Side-chain changes in a nanobody directed at a WD repeat domain

The target was a WD domain (G-beta repeat) sequence from Stratiformator vulcanicus: MCFSPDGKRIVSGGGDWTLKVWDAESGQETLTLTGHTSSVYSVCFSPDGKRIVSGGYDRTLKVWNAQSE

The starting binder was a nanobody (VHH) of 126 residues: QVQLVESGGGLVQAGGSLRLSCAASGRTFSIDAFGWFRQAPGKEREIVGAIDLIFRLPYYADSVRGRVTISRDYAQNTVYLQMNSLKPEDTAVYYCAAIVDSDDYTLTAGSDYNYWGQGTQVTVSS

Here is the predicted structure of the unmutated complex.
């Protein structure tokens, strides 16, 4: 789990093989990122908050656009 | 358009070291990542390591973990692969590659690299 640099969003990865982005104030899920083929063990925002990096047990490192709907 | 030029390959004895260089030139607006790949005769091309420039994160394949290091110069237009404790199994053509102007990518997937060098031969004798 990781906060965006401005503190307004949280990204999480989990056992359902997805990343989820949440509004930090409301707790509402705003984005689901799919593509990993196993559990996600690590996630973080880029310093400008525009990207997310994830590491998966599928032995991949993925970079995502965090500004997608 | 980006051009990538590898150098530093050659013949080395097992247990030795080599430092490969990759110089990037041309018109580029954003390089998102550099990767080092290798292909031995009769084998598929495989990742050796990569560095993501957005997150400043290195990645190393399990087959080379602990024996290689990726570094960059201060200008960010050259990336290096330091290879130590070389084995005959490391014999391959080594390619530098870059991800440029991508929205989403898998750092570990060669298919997401849109620019490639011509390769430099590394031969490790026993």
């Amino acid at each position: 789990m990781c906060f965006s640099p401005d503190g307004k969003r949280i990204v999480s990865g989990g056992g359902d093989w997805t990343l989820k982005v949440w509004d930090a104030e409301s707790g509402q899920e705003t984005l689901t990122l799919t593509g990993h083929t196993s559990s996600v063990y690590s996630v973080c925002f880029s310093p400008d908050g525009k990207r997310i990096v994830s590491g998966g047990y599928d032995r991949t490192l993925k970079v995502w656009n965090a500004q997608s709907e | 358009q980006v051009q990538l030029v590898e150098s530093g390959g050659g013949l080395v004895q097992a247990g030795g070291s080599l430092r490969l260089s990759c110089a990037a030139s041309g018109r580029t607006f954003s390089i998102d990542a550099f990767g080092w790949f290798r292909q031995a005769p009769g084998k598929e091309r495989e990742i050796v390591g990569a560095i993501d420039l957005i997150f400043r994160l290195p990645y190393y394949a399990d087959s080379v973990r602990g024996r290689v290091t990726i570094s960059r110069d201060y200008a960010q237009n050259t990336v290096y692969l330091q290879m130590n404790s070389l084995k005959p199994e490391d014999t391959a053509v080594y390619y530098c590659a870059a991800i440029v102007d991508s929205d989403d990518y898998t750092l570990t997937a060669g298919s997401d690299y849109n620019y490639w060098g011509q390769g430099t031969q590394v031969t490790v004798s026993s």

The site lay mainly on the target's strands, at C44, F45, R51 to V53 and R59 to N65, bordered by loop residues such as S46 and P47. In the starting model, the binder's CDR2 rested against R51, V53 and their neighbours, while CDR3 ran alongside T60 to N65. Residues are numbered sequentially along each chain, not by an antibody scheme.

All structures and binding outcomes here were computed rather than measured, with each verdict resting on the modelled interface. Each design was made from, and compared with, the best one so far, called the parent.

1. D103A/D104Y, in CDR3, gave a predicted loss. In the parent, D103 had a backbone hydrogen bond with the target's R51, and D104 bonded to the backbone of the target's N65. The variant could not be placed reliably on the target, so the effects of removing the two acidic side chains could not be separated.

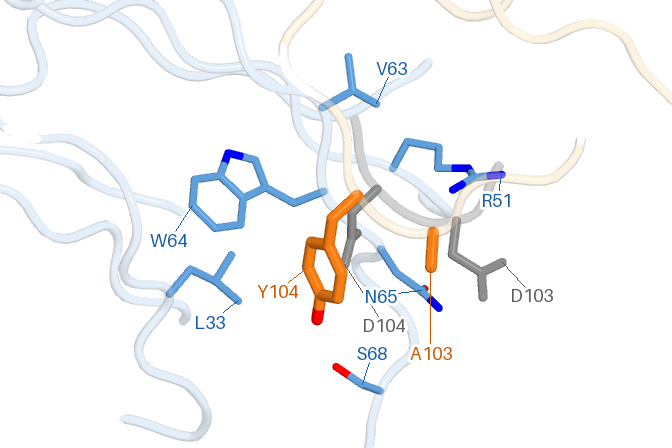
D103A/D104Y near the target's R51, W64 and N65, with old side chains in gray, new ones in orange and target residues in blue. Throughout, dashed lines are the polar contacts of just the one model drawn; the description keeps to bonds found in a majority of the models.

2. With D104L/Y105M, predicted binding was far weaker. The binder's Y105 had packed against the target's V63 and paired with it backbone to backbone. Leucine could not reproduce D104's side-chain bond to N65, and methionine lacked the flat ring, but without a dependable model of the complex either explanation remained conjecture.

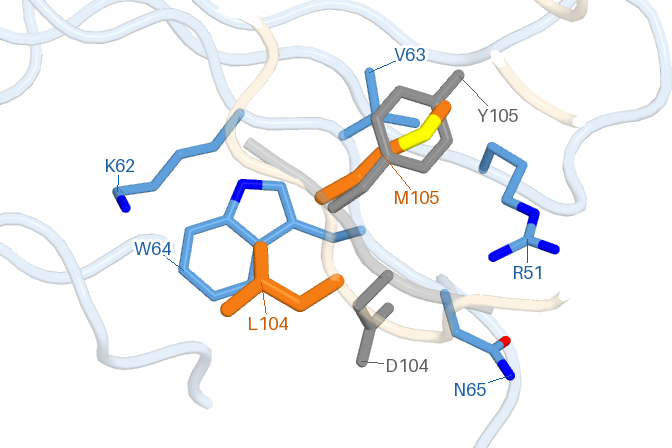
D104L/Y105M with the target's V63, W64 and N65.

3. Y105F left predicted binding about the same. Phenylalanine preserved both the backbone pairing and the packing with the target's V63, suggesting that the tyrosine hydroxyl contributed little. Elsewhere, the binder's Y59 lost contact with the target's L61 at no evident cost. The parent was retained.

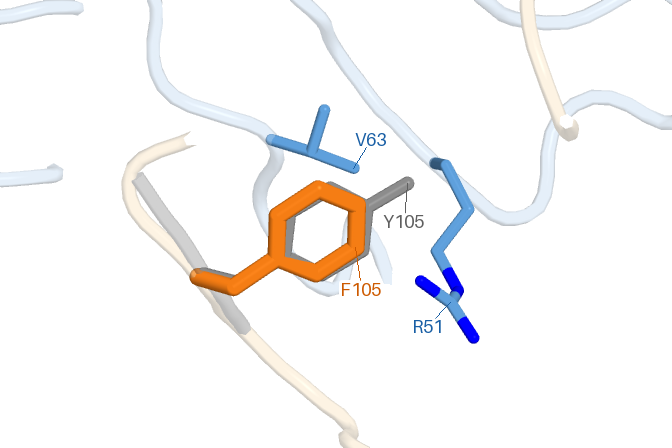
Y105F beside the target's R51 and V63.

4. F55Y/Y105M was predicted to bind far worse. F55, in CDR2, had nestled among the target's F45, S46, R51, I52, V53 and V63, a largely nonpolar patch where an added hydroxyl might be hard to accommodate. No reliable binding mode emerged, however, and Y105M, shared with design 2, could equally have been responsible.

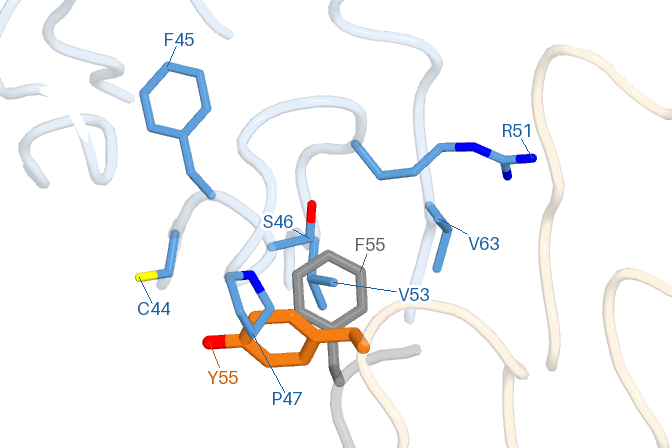
F55Y against the target's F45, S46, R51, V53 and V63.

5. P58I/D104Q produced a predicted gain and became the parent. Q104 gave up the aspartate's bond to the target's N65 and instead lay against W64, whose broad ring plausibly suited a longer, neutral side chain. Position 58, in CDR2, had no persistent target contact before or after, although replacing proline might have relaxed the loop. Neither change was tested alone.

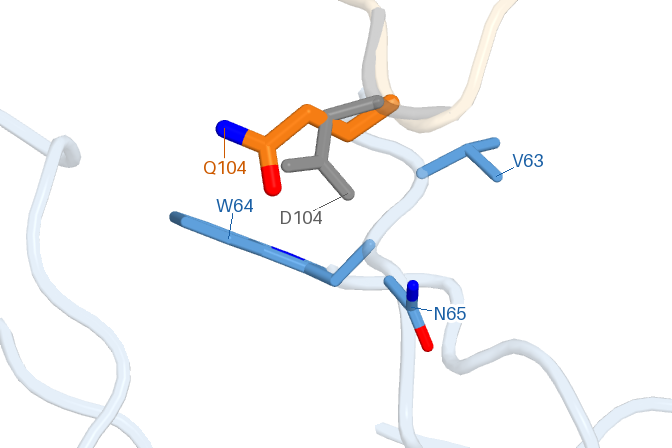
D104Q with the target's V63, W64 and N65.

6. D32Y/F55L led to a large predicted loss. Leucine still reached the target's S46, V53 and V63, but fell away from R51 and I52, which the phenyl ring had covered. Position 32, in CDR1, only grazed R51 as either aspartate or tyrosine. The thinner packing at 55 was the more visible defect.

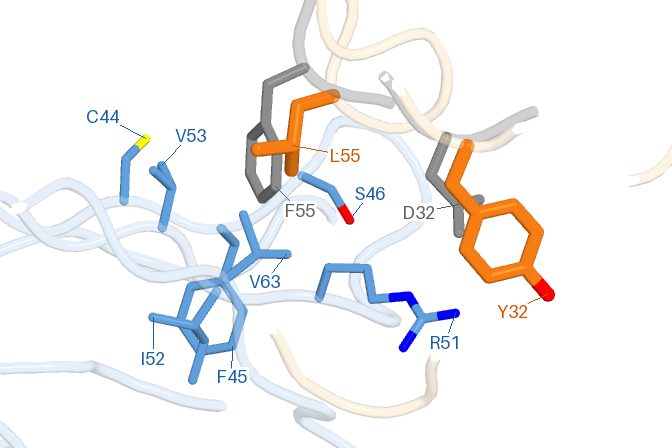
F55L/D32Y around the target's S46, R51, I52, V53 and V63.

7. F55L alone was predicted to bind worse. Leucine again missed the target's R51 and I52, so hydrophobicity without sufficient reach appeared inadequate. The binder's D32 now formed a salt bridge with R51. Tyrosine could not offer that interaction, which may explain why design 6 had fared worse still.

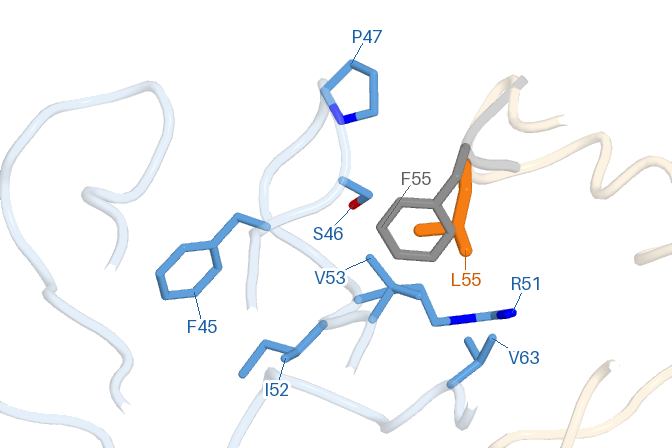
F55L facing the target's R51, I52, V53 and V63.

8. With F55M, predicted binding was essentially unchanged. Methionine maintained the parent's packing on the target's S46, R51, I52, V53 and V63, and the binder's R56 picked up a contact with P47. A long, flexible, nonpolar chain thus seemed able to stand in for the ring where branched leucine had not. The parent kept F55.

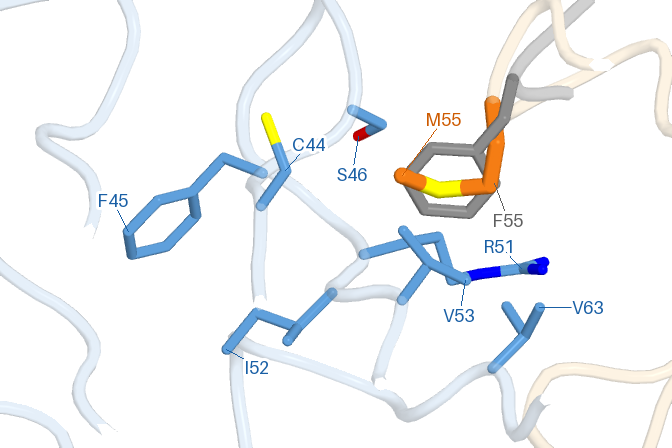
F55M among the target's S46, R51, I52, V53 and V63.

9. Predicted binding was far weaker with F55G. Glycine removed the whole side chain that had covered the patch around the target's I52, V53 and V63, and the nanobody no longer settled into a credible pose. This single change marked position 55 as a likely anchor, though added loop flexibility may also have contributed.

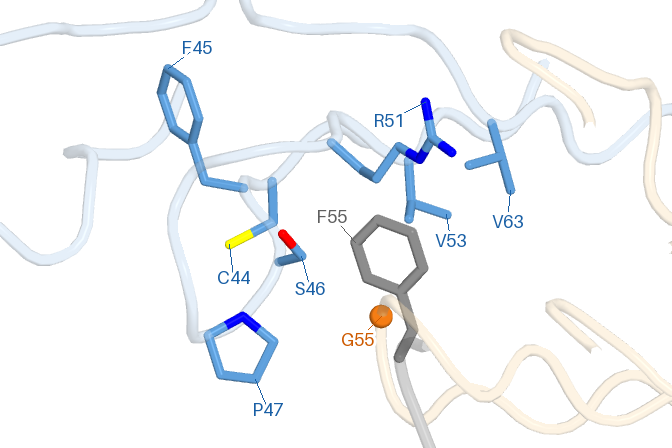
F55G opposite the target's F45, R51, V53 and V63.

10. D32Y/L107V made no appreciable difference to predicted binding and was not kept. In CDR3, the smaller valine retained leucine's backbone pairing and packing with the target's L61, while Y32 remained at the margin of R51. The binder's D103 gained a hydrogen bond to N65, and its Y59 left L61. D32Y thus appeared tolerable in this pairing, with F55 intact.

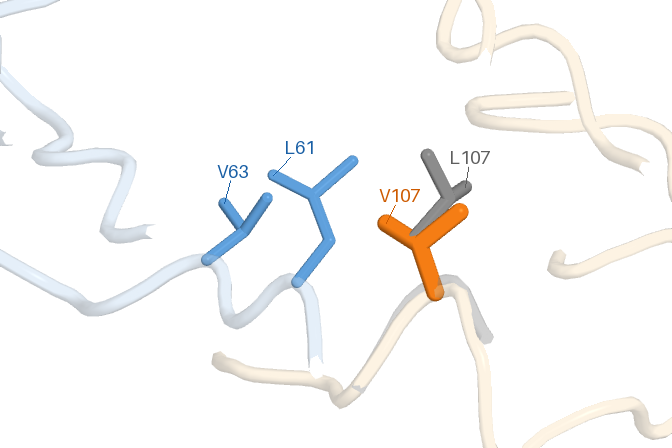
L107V beside the target's L61 and V63.

11. D103E/S111G was predicted to bind better, and both changes were carried forward. D103 had by then only brushed the target's R51, W64 and N65, whereas E103 made a backbone-to-backbone hydrogen bond with N65, extending the pairing along that strand. Position 111, also in CDR3, stayed clear of lasting contact, but glycine might have helped the loop adjust, so the credit could not be assigned.

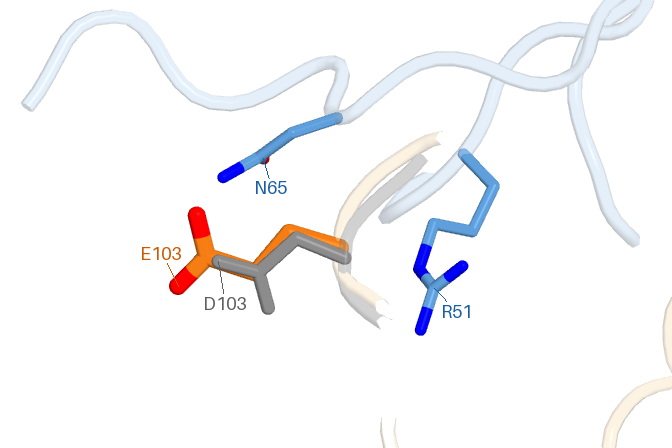
D103E with the target's R51 and N65.

12. A large predicted loss followed S102D/Y105L. The binder's S102 had shared a backbone hydrogen bond with the target's R51, and Y105 had lain on V63. The variant yielded no trustworthy complex, despite an acid introduced near the arginine. Every design lacking an aromatic ring at 105 had fared badly, though each also carried another change.

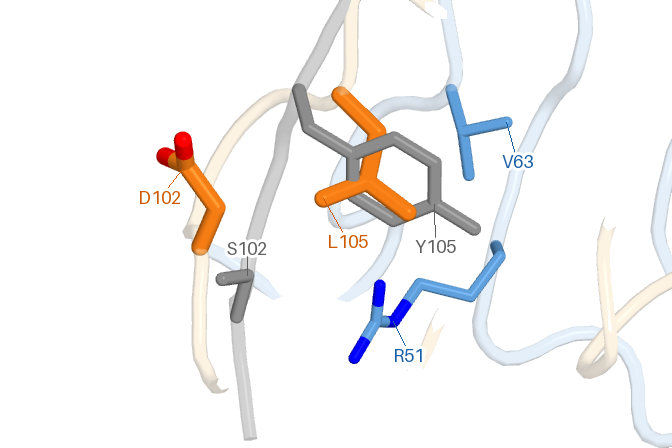
S102D/Y105L near the target's R51 and V63.

13. T108N strengthened predicted binding and gave the next parent. Threonine, in CDR3, had hydrogen-bonded to the backbone of the target's L61 and packed on that residue. Asparagine bonded to the backbones of both R59 and L61 and rested on T60. Its amide, able to donate and accept hydrogen bonds, apparently matched the exposed strand edge better than a hydroxyl.

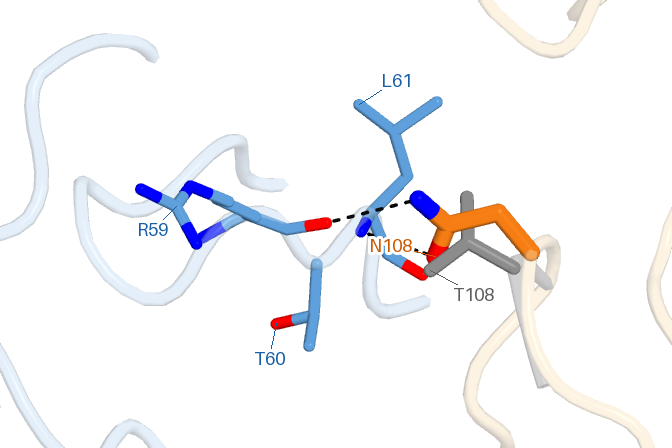
T108N along the target's R59, T60 and L61.

14. I54T/S102G was neutral for predicted binding, and the parent stood. In CDR2, threonine traded isoleucine's packing on the target's R51 for glancing contact with S46, P47 and R51. G102 kept the backbone hydrogen bond to R51, which evidently needed no serine side chain. A new salt bridge from the binder's D32 to R51 may have offset the lost packing.

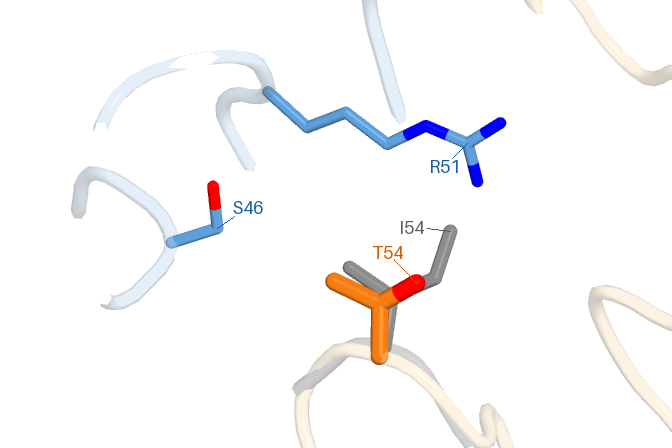
I54T beside the target's S46 and R51.

15. I54E/T106N was predicted to bind much worse. E54 touched the target's S46 and formed a salt bridge with R51, as did the binder's D32, but it also came close to the like charge of the target's D48. In CDR3, N106 still packed on T60 and K62 yet lost threonine's hydrogen bond to K62. Repulsion, the missing bond or both could have outweighed the new salt bridges.

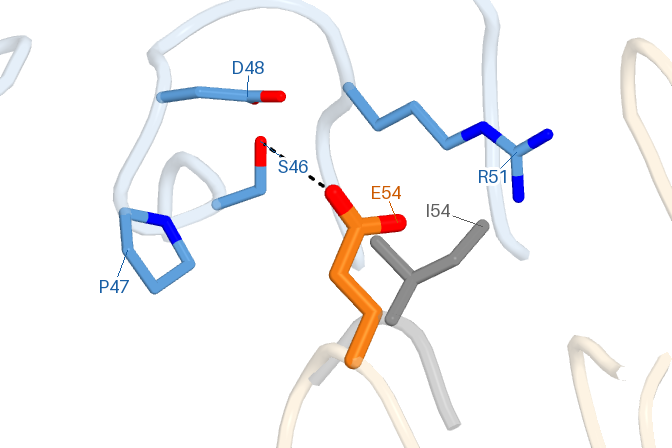
I54E among the target's S46, P47, D48 and R51.

16. N108L made predicted binding far weaker. Leucine packed on the target's L61 but gave up the hydrogen bonds to the backbones of R59 and L61, along with the contact on T60. The order of preference, asparagine over threonine over leucine, suggested that this position depended on satisfying backbone polar groups.

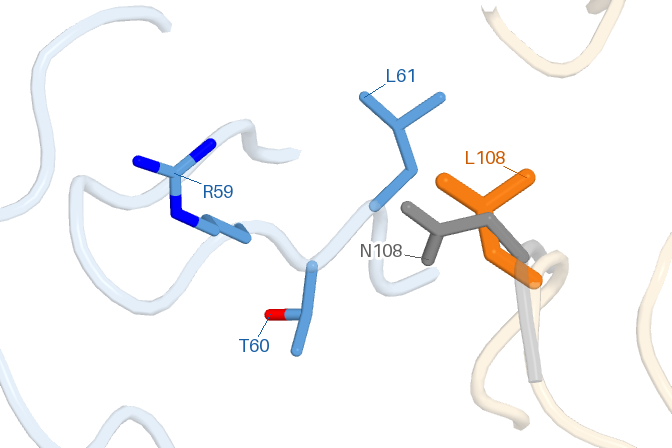
N108L along the target's R59, T60 and L61.

17. F55Q resulted in a predicted loss. Glutamine touched only the target's S46 and V53, leaving F45, R51, I52 and V63 without the ring's packing. Although similar in length to methionine, it ended in a polar amide, which probably suited this nonpolar surface poorly.

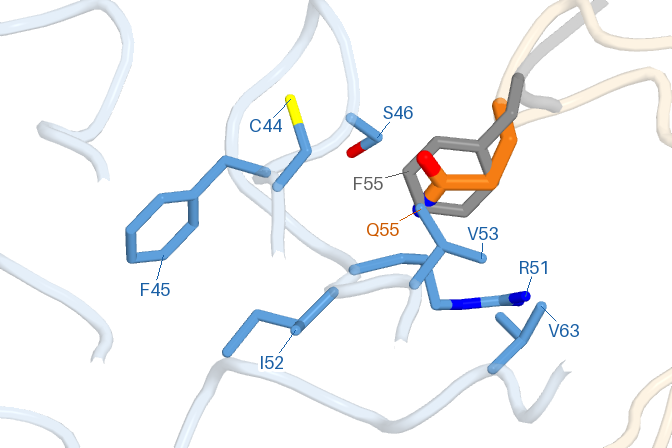
F55Q facing the target's F45, S46, I52, V53 and V63.

18. With D32F/N108T, predicted binding was weaker. F32 packed on the target's R51, and the binder's E103 gained a backbone hydrogen bond with the same residue. T108, however, lost the bond to R59 and held only L61. Because this reversed the gain of design 13, it was the likely cause, and the added contacts at R51 did not make up for it.

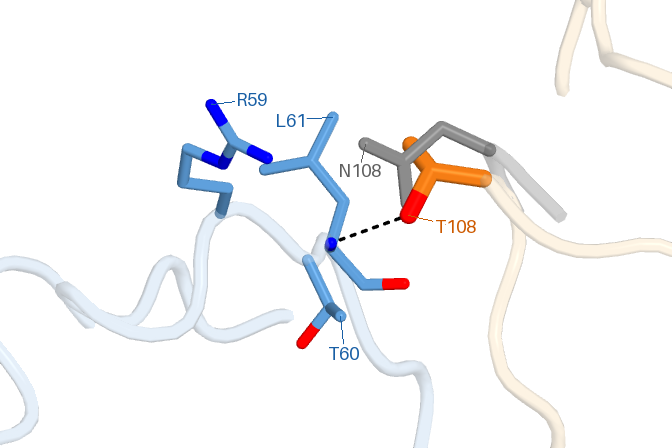
N108T with the target's R59, T60 and L61.

19. E103R/N108T was predicted to bind worse. R103 kept the backbone pairing with the target's N65, replaced the glutamate's additional hydrogen bond to it with packing, and formed a salt bridge with E69. T108 again lacked the bond to R59. That reversion could have explained the loss by itself, leaving the worth of arginine unresolved.

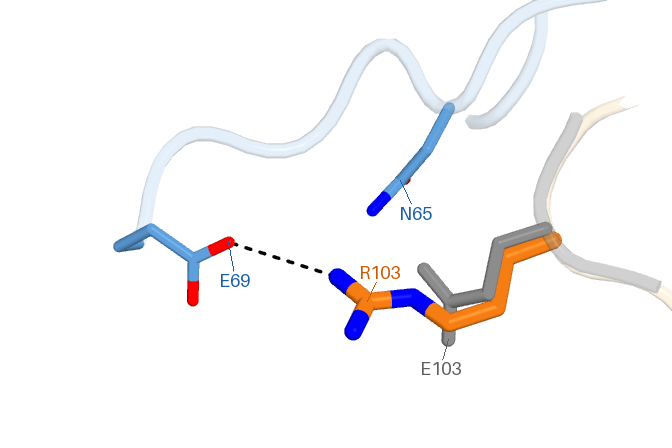
E103R near the target's N65 and E69.

The best design overall was design 13, carrying P58I/D103E/D104Q/T108N/S111G. It was predicted to bind far better than the start, although confidence in its modelled interface was only moderate.

Its sequence was: QVQLVESGGGLVQAGGSLRLSCAASGRTFSIDAFGWFRQAPGKEREIVGAIDLIFRLIYYADSVRGRVTISRDYAQNTVYLQMNSLKPEDTAVYYCAAIVDSEQYTLNAGGDYNYWGQGTQVTVSS

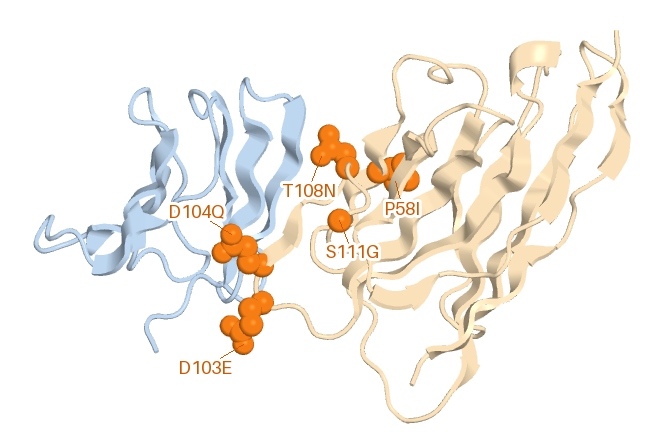
The final complex, with the target in pale blue, the binder in pale orange and side chains differing from the start as orange spheres.

The predictions favored a binder that combined a nonpolar anchor in CDR2 with strand-like pairing by CDR3. Binder position 55 needed a far-reaching hydrophobic side chain, phenylalanine or methionine, over the target's I52, V53 and V63. In CDR3, the backbones of 103, 105 and 107 paired with the target's N65, V63 and L61. Position 105 accepted tyrosine or phenylalanine, 107 appeared to accept leucine or valine, and 108 did best as asparagine, bonding to the backbones of R59 and L61. E103 at N65 and Q104 on W64 belonged to the favored design, though each arrived with a partner change.

The predictions argued against leucine, glutamine or glycine at 55 and against a nonpolar replacement such as leucine at 108. With less certainty, since the evidence came from paired changes, they also disfavored losing the ring at 105, placing an acid at 54 near the target's D48, and giving up the hydrogen bond from T106 to the target's K62. New salt bridges to R51 or E69 never coincided with a predicted gain, so the models favored preserving the packing and backbone hydrogen bonds over adding charge pairs.